# Side-chain swaps in a minibinder for an L,D-transpeptidase domain

The target is the L,D-TPase catalytic domain-containing protein, possibly just one domain of it: MPQRRIVIHPSRRLLELYEGNQRIRHYPIAVGKSLTPTPPGSYSIATKTMYPGGVFGSRWMGLSIPHYGIHGTNNPSSIGQAVSKGCIRMHNHHVEELFLLVEIGISVTIL

The starting design is a 63-residue minibinder: DNYDDLDEQEIMEIAFSFYQTALQKGLSGSRESFRKLLKKYKIKVSEKMFEKLFKYFEKFFNR

Backbone model:
Amino acid sequence: MPQRRIVIHPSRRLLELYEGNQRIRHYPIAVGKSLTPTPPGSYSIATKTMYPGGVFGSRWMGLSIPHYGIHGTNNPSSIGQAVSKGCIRMHNHHVEELFLLVEIGISVTIL
Amino acid sequence: DNYDDLDEQEIMEIAFSFYQTALQKGLSGSRESFRKLLKKYKIKVSEKMFEKLFKYFEKFFNR
Repeated sequence: MPQRRIVIHPSRRLLELYEGNQRIRHYPIAVGKSLTPTPPGSYSIATKTMYPGGVFGSRWMGLSIPHYGIHGTNNPSSIGQAVSKGCIRMHNHHVEELFLLVEIGISVTIL
Repeated sequence: DNYDDLDEQEIMEIAFSFYQTALQKGLSGSRESFRKLLKKYKIKVSEKMFEKLFKYFEKFFNR
């Protein structure tokens, strides 16, 4: 099977999911504040948690750098904005789909 | 990195991420464990911000 990988474009507030060279999904996201941007780099999904609760919404996927993650939200109006220090926030329905499509260890590139 | 102006949700996000890391590494929810994690990953915060982060870190262990 072609390996899946996530590419995050902070300046575009966009998360893309690839399978091989084909983009199979794309989602709007909230990213880190302009003064404290999500760090560019190559990471991987290290943890996955269903129903983390509260501000984290329906899913949490931790990155290989320990203070960053991709998670849902209880404040959907923040999506499309730079409002967090490093974490990637998604609409709950989007992160629920992404959670099903990716496994621990897949590549996450932040540009 | 400047952590002095974090809002409450950002504090919770950072604390939760370190809580997950602590679970993965088999570390306790102690103050000493949290200081070691911050040092290992080169996260420098004021003592006031440390206490805010630790409050949530410890709380997540007690959920």

The target site spans strands and loops. The strands supply Ala46, Thr47, Thr49, Trp60, Leu63, His71 and Arg89. The loops supply Lys33, Tyr51, Pro52, Val55, Phe56, the stretch from Ser64 to Tyr68, Val83, Ser84, Lys85 and Cys87.

Every structure and binding outcome here is computed, and none is measured. Each mutant is built on the best design so far, called the baseline, and compared with it. The first baseline is the starting design, which has no reliable predicted placement on the target.

## M12Q

In the M12Q mutant, the predicted interaction with the target is about the same. The swap puts a polar amide in place of a greasy side chain on the binder's first helix. Neither version docks convincingly, so there are no contacts to compare, and Met12 stays.

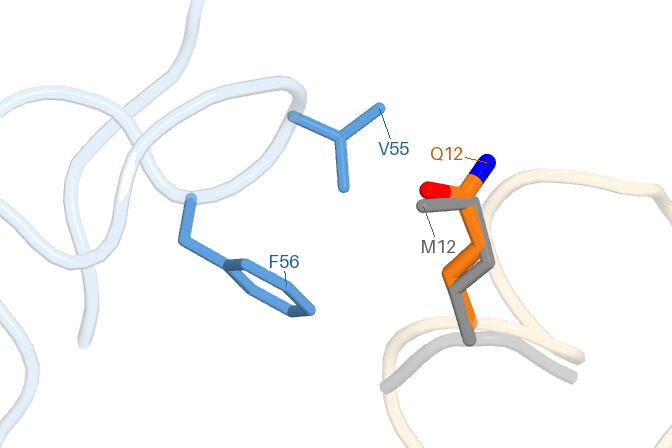
M12Q near target Val55 and Phe56, with the old side chain in gray, the new one in orange and target residues in blue. Here and below, any dashes link polar atoms that lie close in one sampled model; the text goes by what most predictions agree on, which may be fewer bonds.

## D1N

With D1N, the complex is predicted to form about as readily as before. Removing a negative charge from the binder's N-terminal loop leaves its placement just as uncertain. The baseline keeps Asp1.

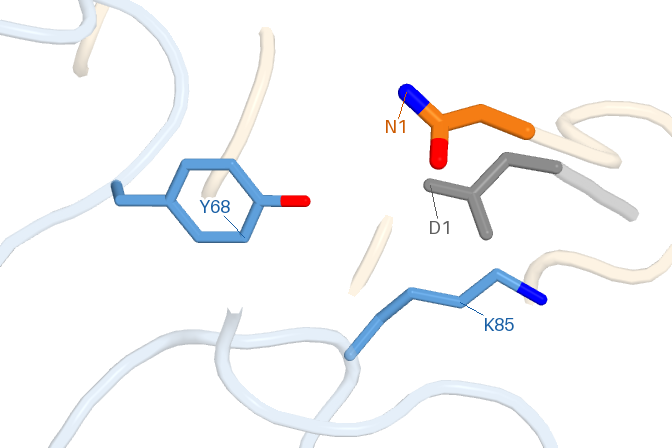
D1N with target Tyr68 and Lys85.

## S17G

S17G produces tighter predicted binding. The binder now takes a definite position, with Gly17, in its first helix, just grazing target Trp60 and Pro66.

Glycine usually destabilizes a helix and has no side chain to bury, so the likely benefit is room. Even a serine may hold the helix too far from these target rings. S17G enters the baseline.

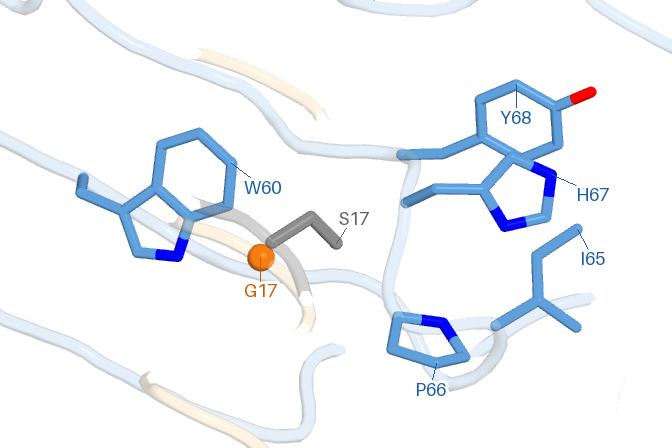
S17G with target Trp60 and the loop from Ile65 to Tyr68.

## E10D/G17S

Predicted binding under E10D/G17S is impaired. In the baseline, binder Glu10 lies against target Lys85 and hydrogen-bonds to its backbone. The mutant shortens that acid, restores Ser17 and loses its defined placement. The returning serine could explain this by itself, so we learn little about Asp10. Both swaps are dropped.

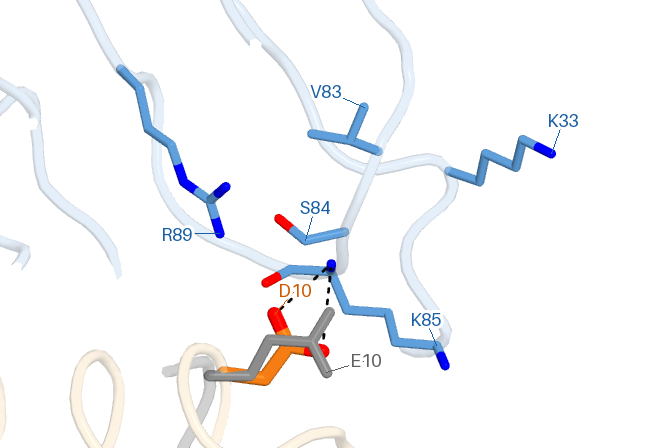
E10D with target Lys33, Ser84, Lys85 and Arg89.

## E10K/F16Y/Q24M/F60T

The predicted effect of E10K/F16Y/Q24M/F60T is strongly unfavorable. No dependable docked structure remains, and the baseline stands.

Each swap disturbs a contact. Binder Lys10 brings a positive charge to a position beside target Lys85. Binder Phe16, which nestles among target Pro52, Phe56 and Trp60, acquires a hydroxyl. Binder Gln24 loses the amide that hydrogen-bonds to the backbone of target Ala46, and binder Phe60 loses the ring that meets target Phe56. The blame cannot be divided among them.

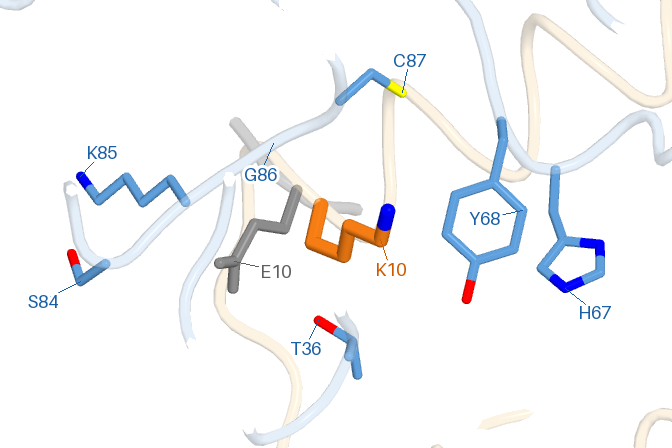
E10K with target Ser84, Lys85, Gly86 and Cys87.

## E10M/F16L

E10M/F16L is predicted to reduce affinity sharply. The binder again has no settled position. Its Met10 cannot reproduce glutamate's hydrogen bond to the target Lys85 backbone, and its Leu16 offers a smaller, branched surface to target Pro52, Phe56 and Trp60. Either change could matter, and neither is kept.

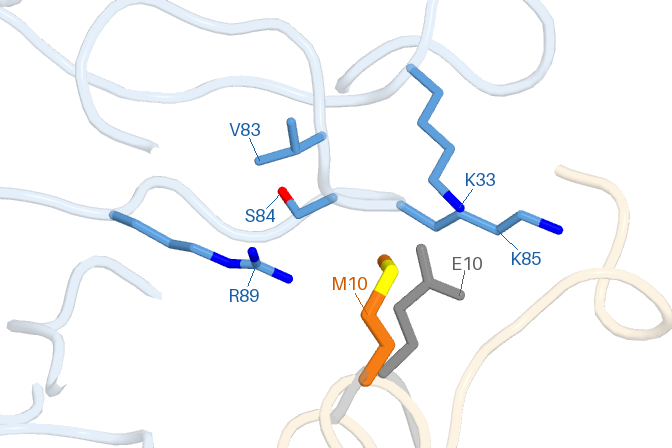
E10M with target Lys33, Ser84, Lys85 and Arg89, the mutant overlaid on the baseline's pose.

## Y3F/L6D/E10D/G17S

In the Y3F/L6D/E10D/G17S mutant, the modelled interaction is weakened. In the baseline, binder Tyr3 hydrogen-bonds to target His67, while binder Leu6 and Glu10 rest against target Lys85. The swaps remove the tyrosine hydroxyl, make the leucine an acid and shorten the glutamate.

The docking becomes uncertain, but Ser17 is also back and may mask what the others do. The baseline is unchanged.

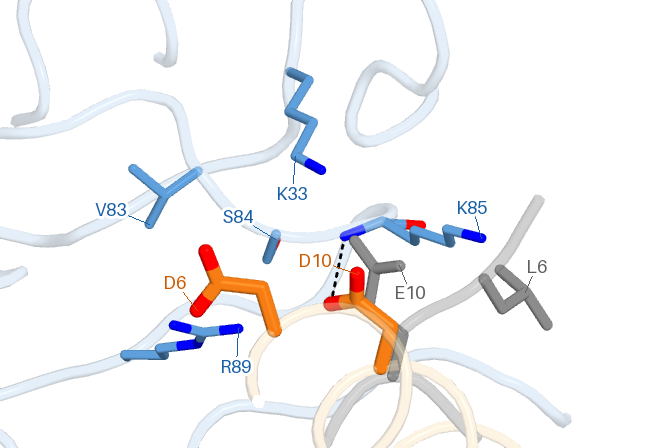
E10D and L6D with target Lys33, Val83, Lys85 and Arg89.

## Y3R/F18W

With Y3R/F18W, the complex is predicted to form far less readily. Binder Tyr3 and Phe18 both contact target His67 in the baseline, and Phe18 also covers target Pro66. Arginine removes one aromatic ring, while tryptophan may be too bulky a replacement for the other. The mutant cannot be placed reliably, so these explanations remain guesses, and it is set aside.

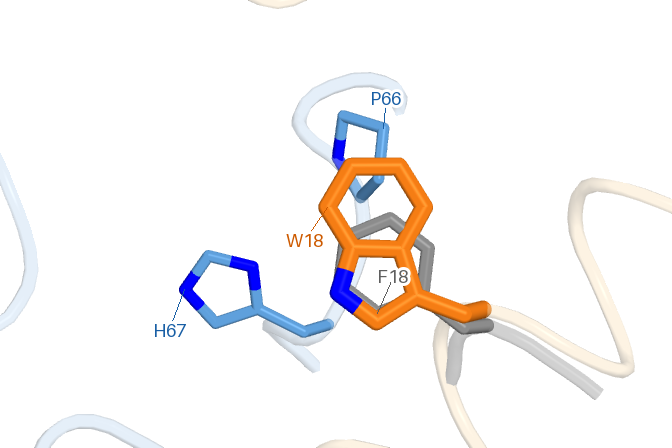
F18W with target Pro66 and His67.

## M12A/I14M/G17S/E58S

M12A/I14M/G17S/E58S gives weaker predicted binding. In the baseline, binder Met12 touches target Val55, binder Ile14 touches target His67, and binder Glu58 has no consistent partner on the target. As in every design so far that carries Ser17, no clear binding position emerges. That points to the serine and leaves the other swaps unjudged. None is retained.

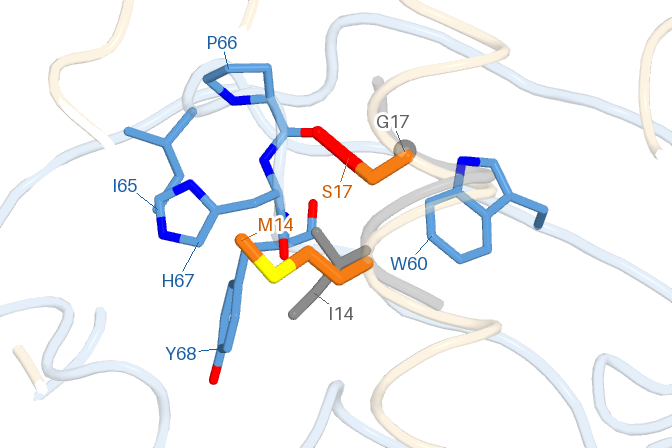
G17S and I14M with target Trp60, Pro66, His67 and Tyr68.

## D1F/D5F/D7E/E13R

Binding under D1F/D5F/D7E/E13R is predicted to suffer. Binder Asp1 only brushes target Tyr68, and binder Asp7 makes no lasting contact, but the other acids have clear roles. Binder Asp5 forms a salt bridge with target Lys85. Binder Glu13 lies against target Phe56, His71 and Cys87, hydrogen-bonding to His71 and pairing with Arg89.

The mutant loses its defined placement. Repulsion between binder Arg13 and target Arg89 is a plausible cause, although it is not tested alone. The baseline stays.

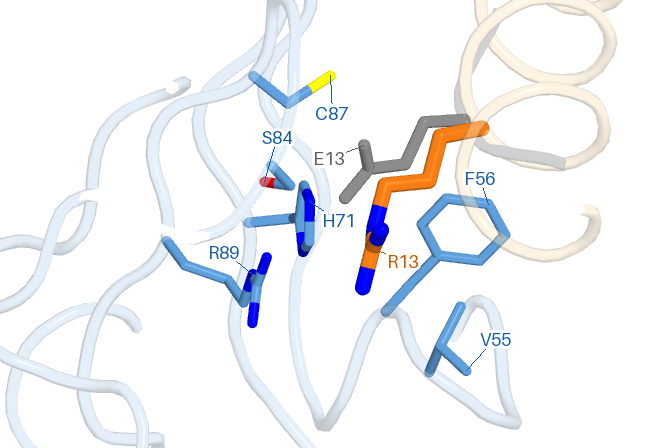
E13R with target Phe56, His71, Cys87 and Arg89.

## E13A/Q20L

The computed effect of E13A/Q20L on binding is unfavorable. This mutant still docks, so we can see what changes. Binder Ala13 touches target Phe56 and Trp60 but gives up glutamate's bonds to His71 and Arg89. Binder Leu20 keeps glutamine's contact with target Thr47 and adds one with Trp60, but loses the hydrogen bond to Thr49. Elsewhere, binder Gln9 leaves target Arg89, and binder Phe60 leaves target Phe56.

The new nonpolar contacts apparently do not repay these losses. Glu13 and Gln20 remain.

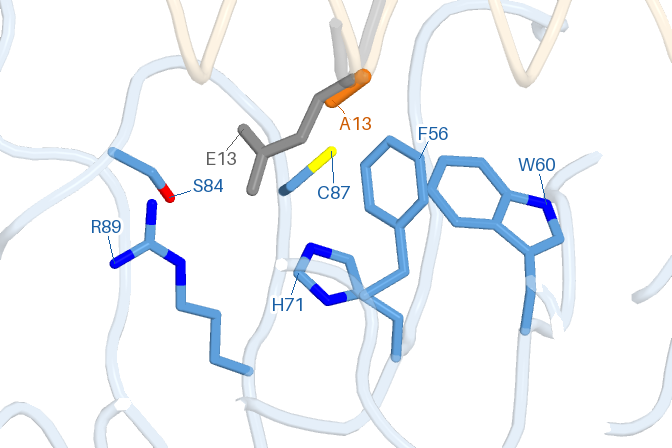
E13A with target Phe56, Trp60, His71 and Arg89.

## M12Q on the Gly17 baseline

On this background, M12Q is predicted to be roughly neutral for affinity. Binder Gln12 leans on target Val55 as methionine does, suggesting that either long, flexible side chain will serve.

Other contacts shuffle. Binder Tyr3 and Gln20 reach target Lys85 and Trp60, respectively. Binder Asp5 loses its salt bridge, and binder Thr21 and Ile43 slip away from target Pro66 and His67. With no net gain, the swap is not adopted.

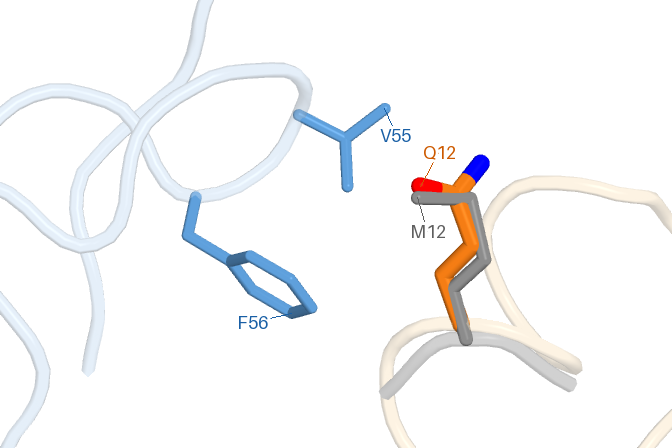
M12Q with target Val55 and Phe56.

## L6M/M12Q/F18Y/T21F

In the L6M/M12Q/F18Y/T21F mutant, the predicted interaction is strengthened. Binder Met6 and Gln12 keep the existing contacts with target Lys85 and Val55. Binder Tyr18 still covers target Pro66 and His67, and now hydrogen-bonds to His67, while binder Tyr3 loses its own bond to that histidine. Binder Phe21 replaces threonine against target Pro66, and binder Tyr41 gains contact with target Ile65.

Aromatic faces sit well against proline rings, so positions 18 and 21 offer an attractive explanation, but neither is isolated. The whole set joins the baseline.

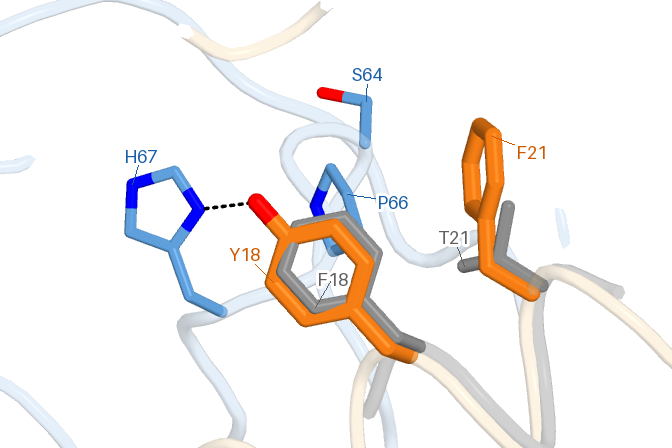
F18Y and T21F with target Ser64, Pro66 and His67.

## F16L

With F16L, the complex is predicted to form much less readily. This swap alone is enough to leave the binder without a trustworthy position. Leucine is hydrophobic too, so the pocket formed by target Pro52, Phe56 and Trp60 seems to need the size and flat shape of binder Phe16.

The swap may also account for much of the loss in E10M/F16L. The earlier mutant containing F16Y fares badly as well, so a ring alone may not suffice, though its other swaps cloud that reading. Phe16 stays.

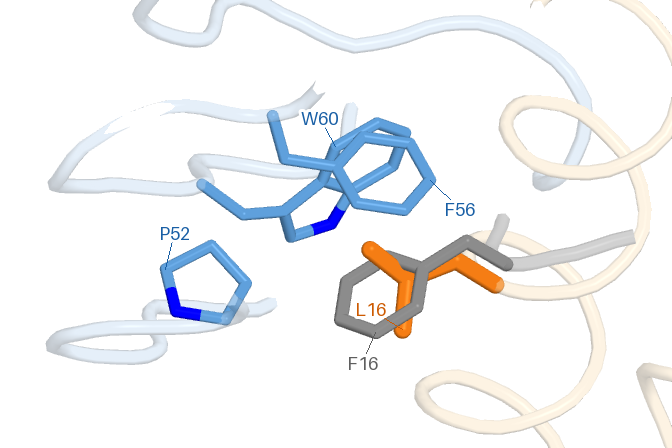
F16L with target Pro52, Phe56 and Trp60.

## I14M/Q24L

I14M/Q24L yields tighter predicted binding. Binder Met14 contacts target His67, as isoleucine does. Binder Leu24 stays against target Thr47 but gives up glutamine's hydrogen bond to the Ala46 backbone. Nearby, binder Phe21 extends its contacts to target Ala46 and Ile65.

Better nonpolar packing may outweigh the lost bond, though the two swaps cannot be credited separately. Both are carried forward. The earlier mutant with I14M also has Ser17, which may explain its different result.

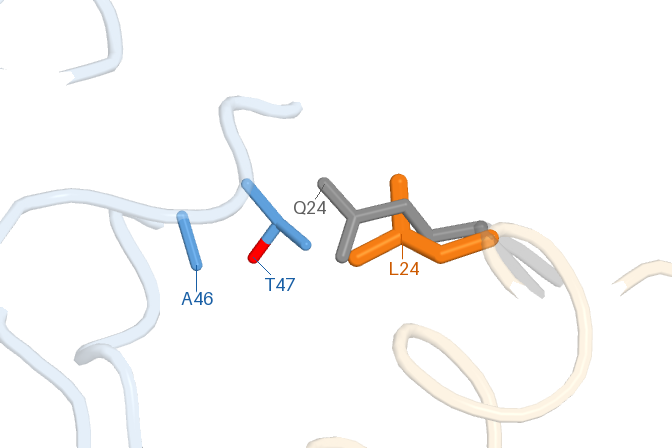
Q24L with target Ala46 and Thr47.

## F60Y

Predicted binding under F60Y is essentially preserved. Binder Phe60, on the third helix, rests against target Phe56, whereas Tyr60 only skims it. Loosening this contact has little apparent cost, suggesting a supporting role. The baseline keeps Phe60.

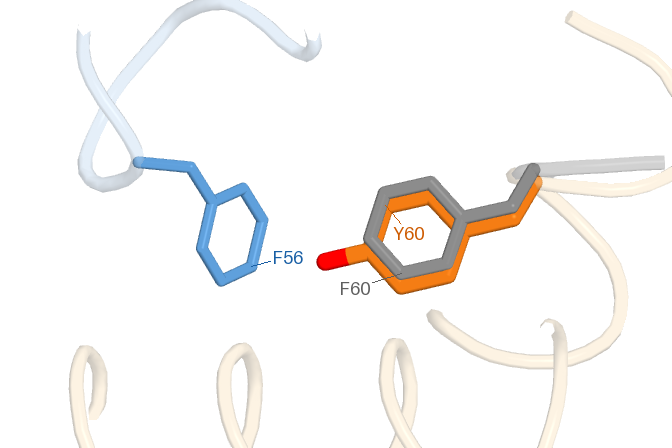
F60Y with target Phe56.

## The final design

The best design carries L6M/M12Q/I14M/S17G/F18Y/T21F/Q24L: DNYDDMDEQEIQEMAFGYYQFALLKGLSGSRESFRKLLKKYKIKVSEKMFEKLFKYFEKFFNR

It is predicted to bind far better than the starting design, and its modelled interface is well defined, with the first helix making most of the contacts.

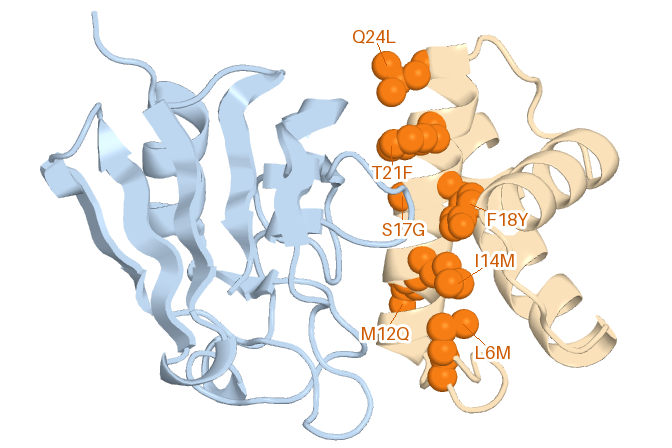
The final complex, with the target in pale blue, the binder in pale orange and side chains that differ from the start as orange spheres.

## What this target wants

The predictions most clearly favor two neighbors on the binder's first helix: phenylalanine at 16, against target Pro52, Phe56 and Trp60, and glycine at 17, which probably lets the helix approach closely. Single swaps support both.

Evidence for the rest comes mainly from contacts and combined swaps. It favors binder Glu13 facing target His71 and Arg89, and binder Gln20 bonding to target Thr49. Around target Pro66 and His67, it favors binder Met14, Tyr18 and Phe21, with nonpolar Leu24 beside target Thr47. The binder's acids also complement the target's lysines: in the final model, Asp5 pairs with Lys85 and Glu10 with Lys33. Binder position 12 accepts methionine or glutamine, and position 60 accepts phenylalanine or tyrosine.

The predictions argue against leucine at binder position 16 and serine at 17. More tentatively, they discourage positive charges at 10 or 13, tryptophan at 18, and trading the polar side chains at 13 and 20 for nonpolar ones.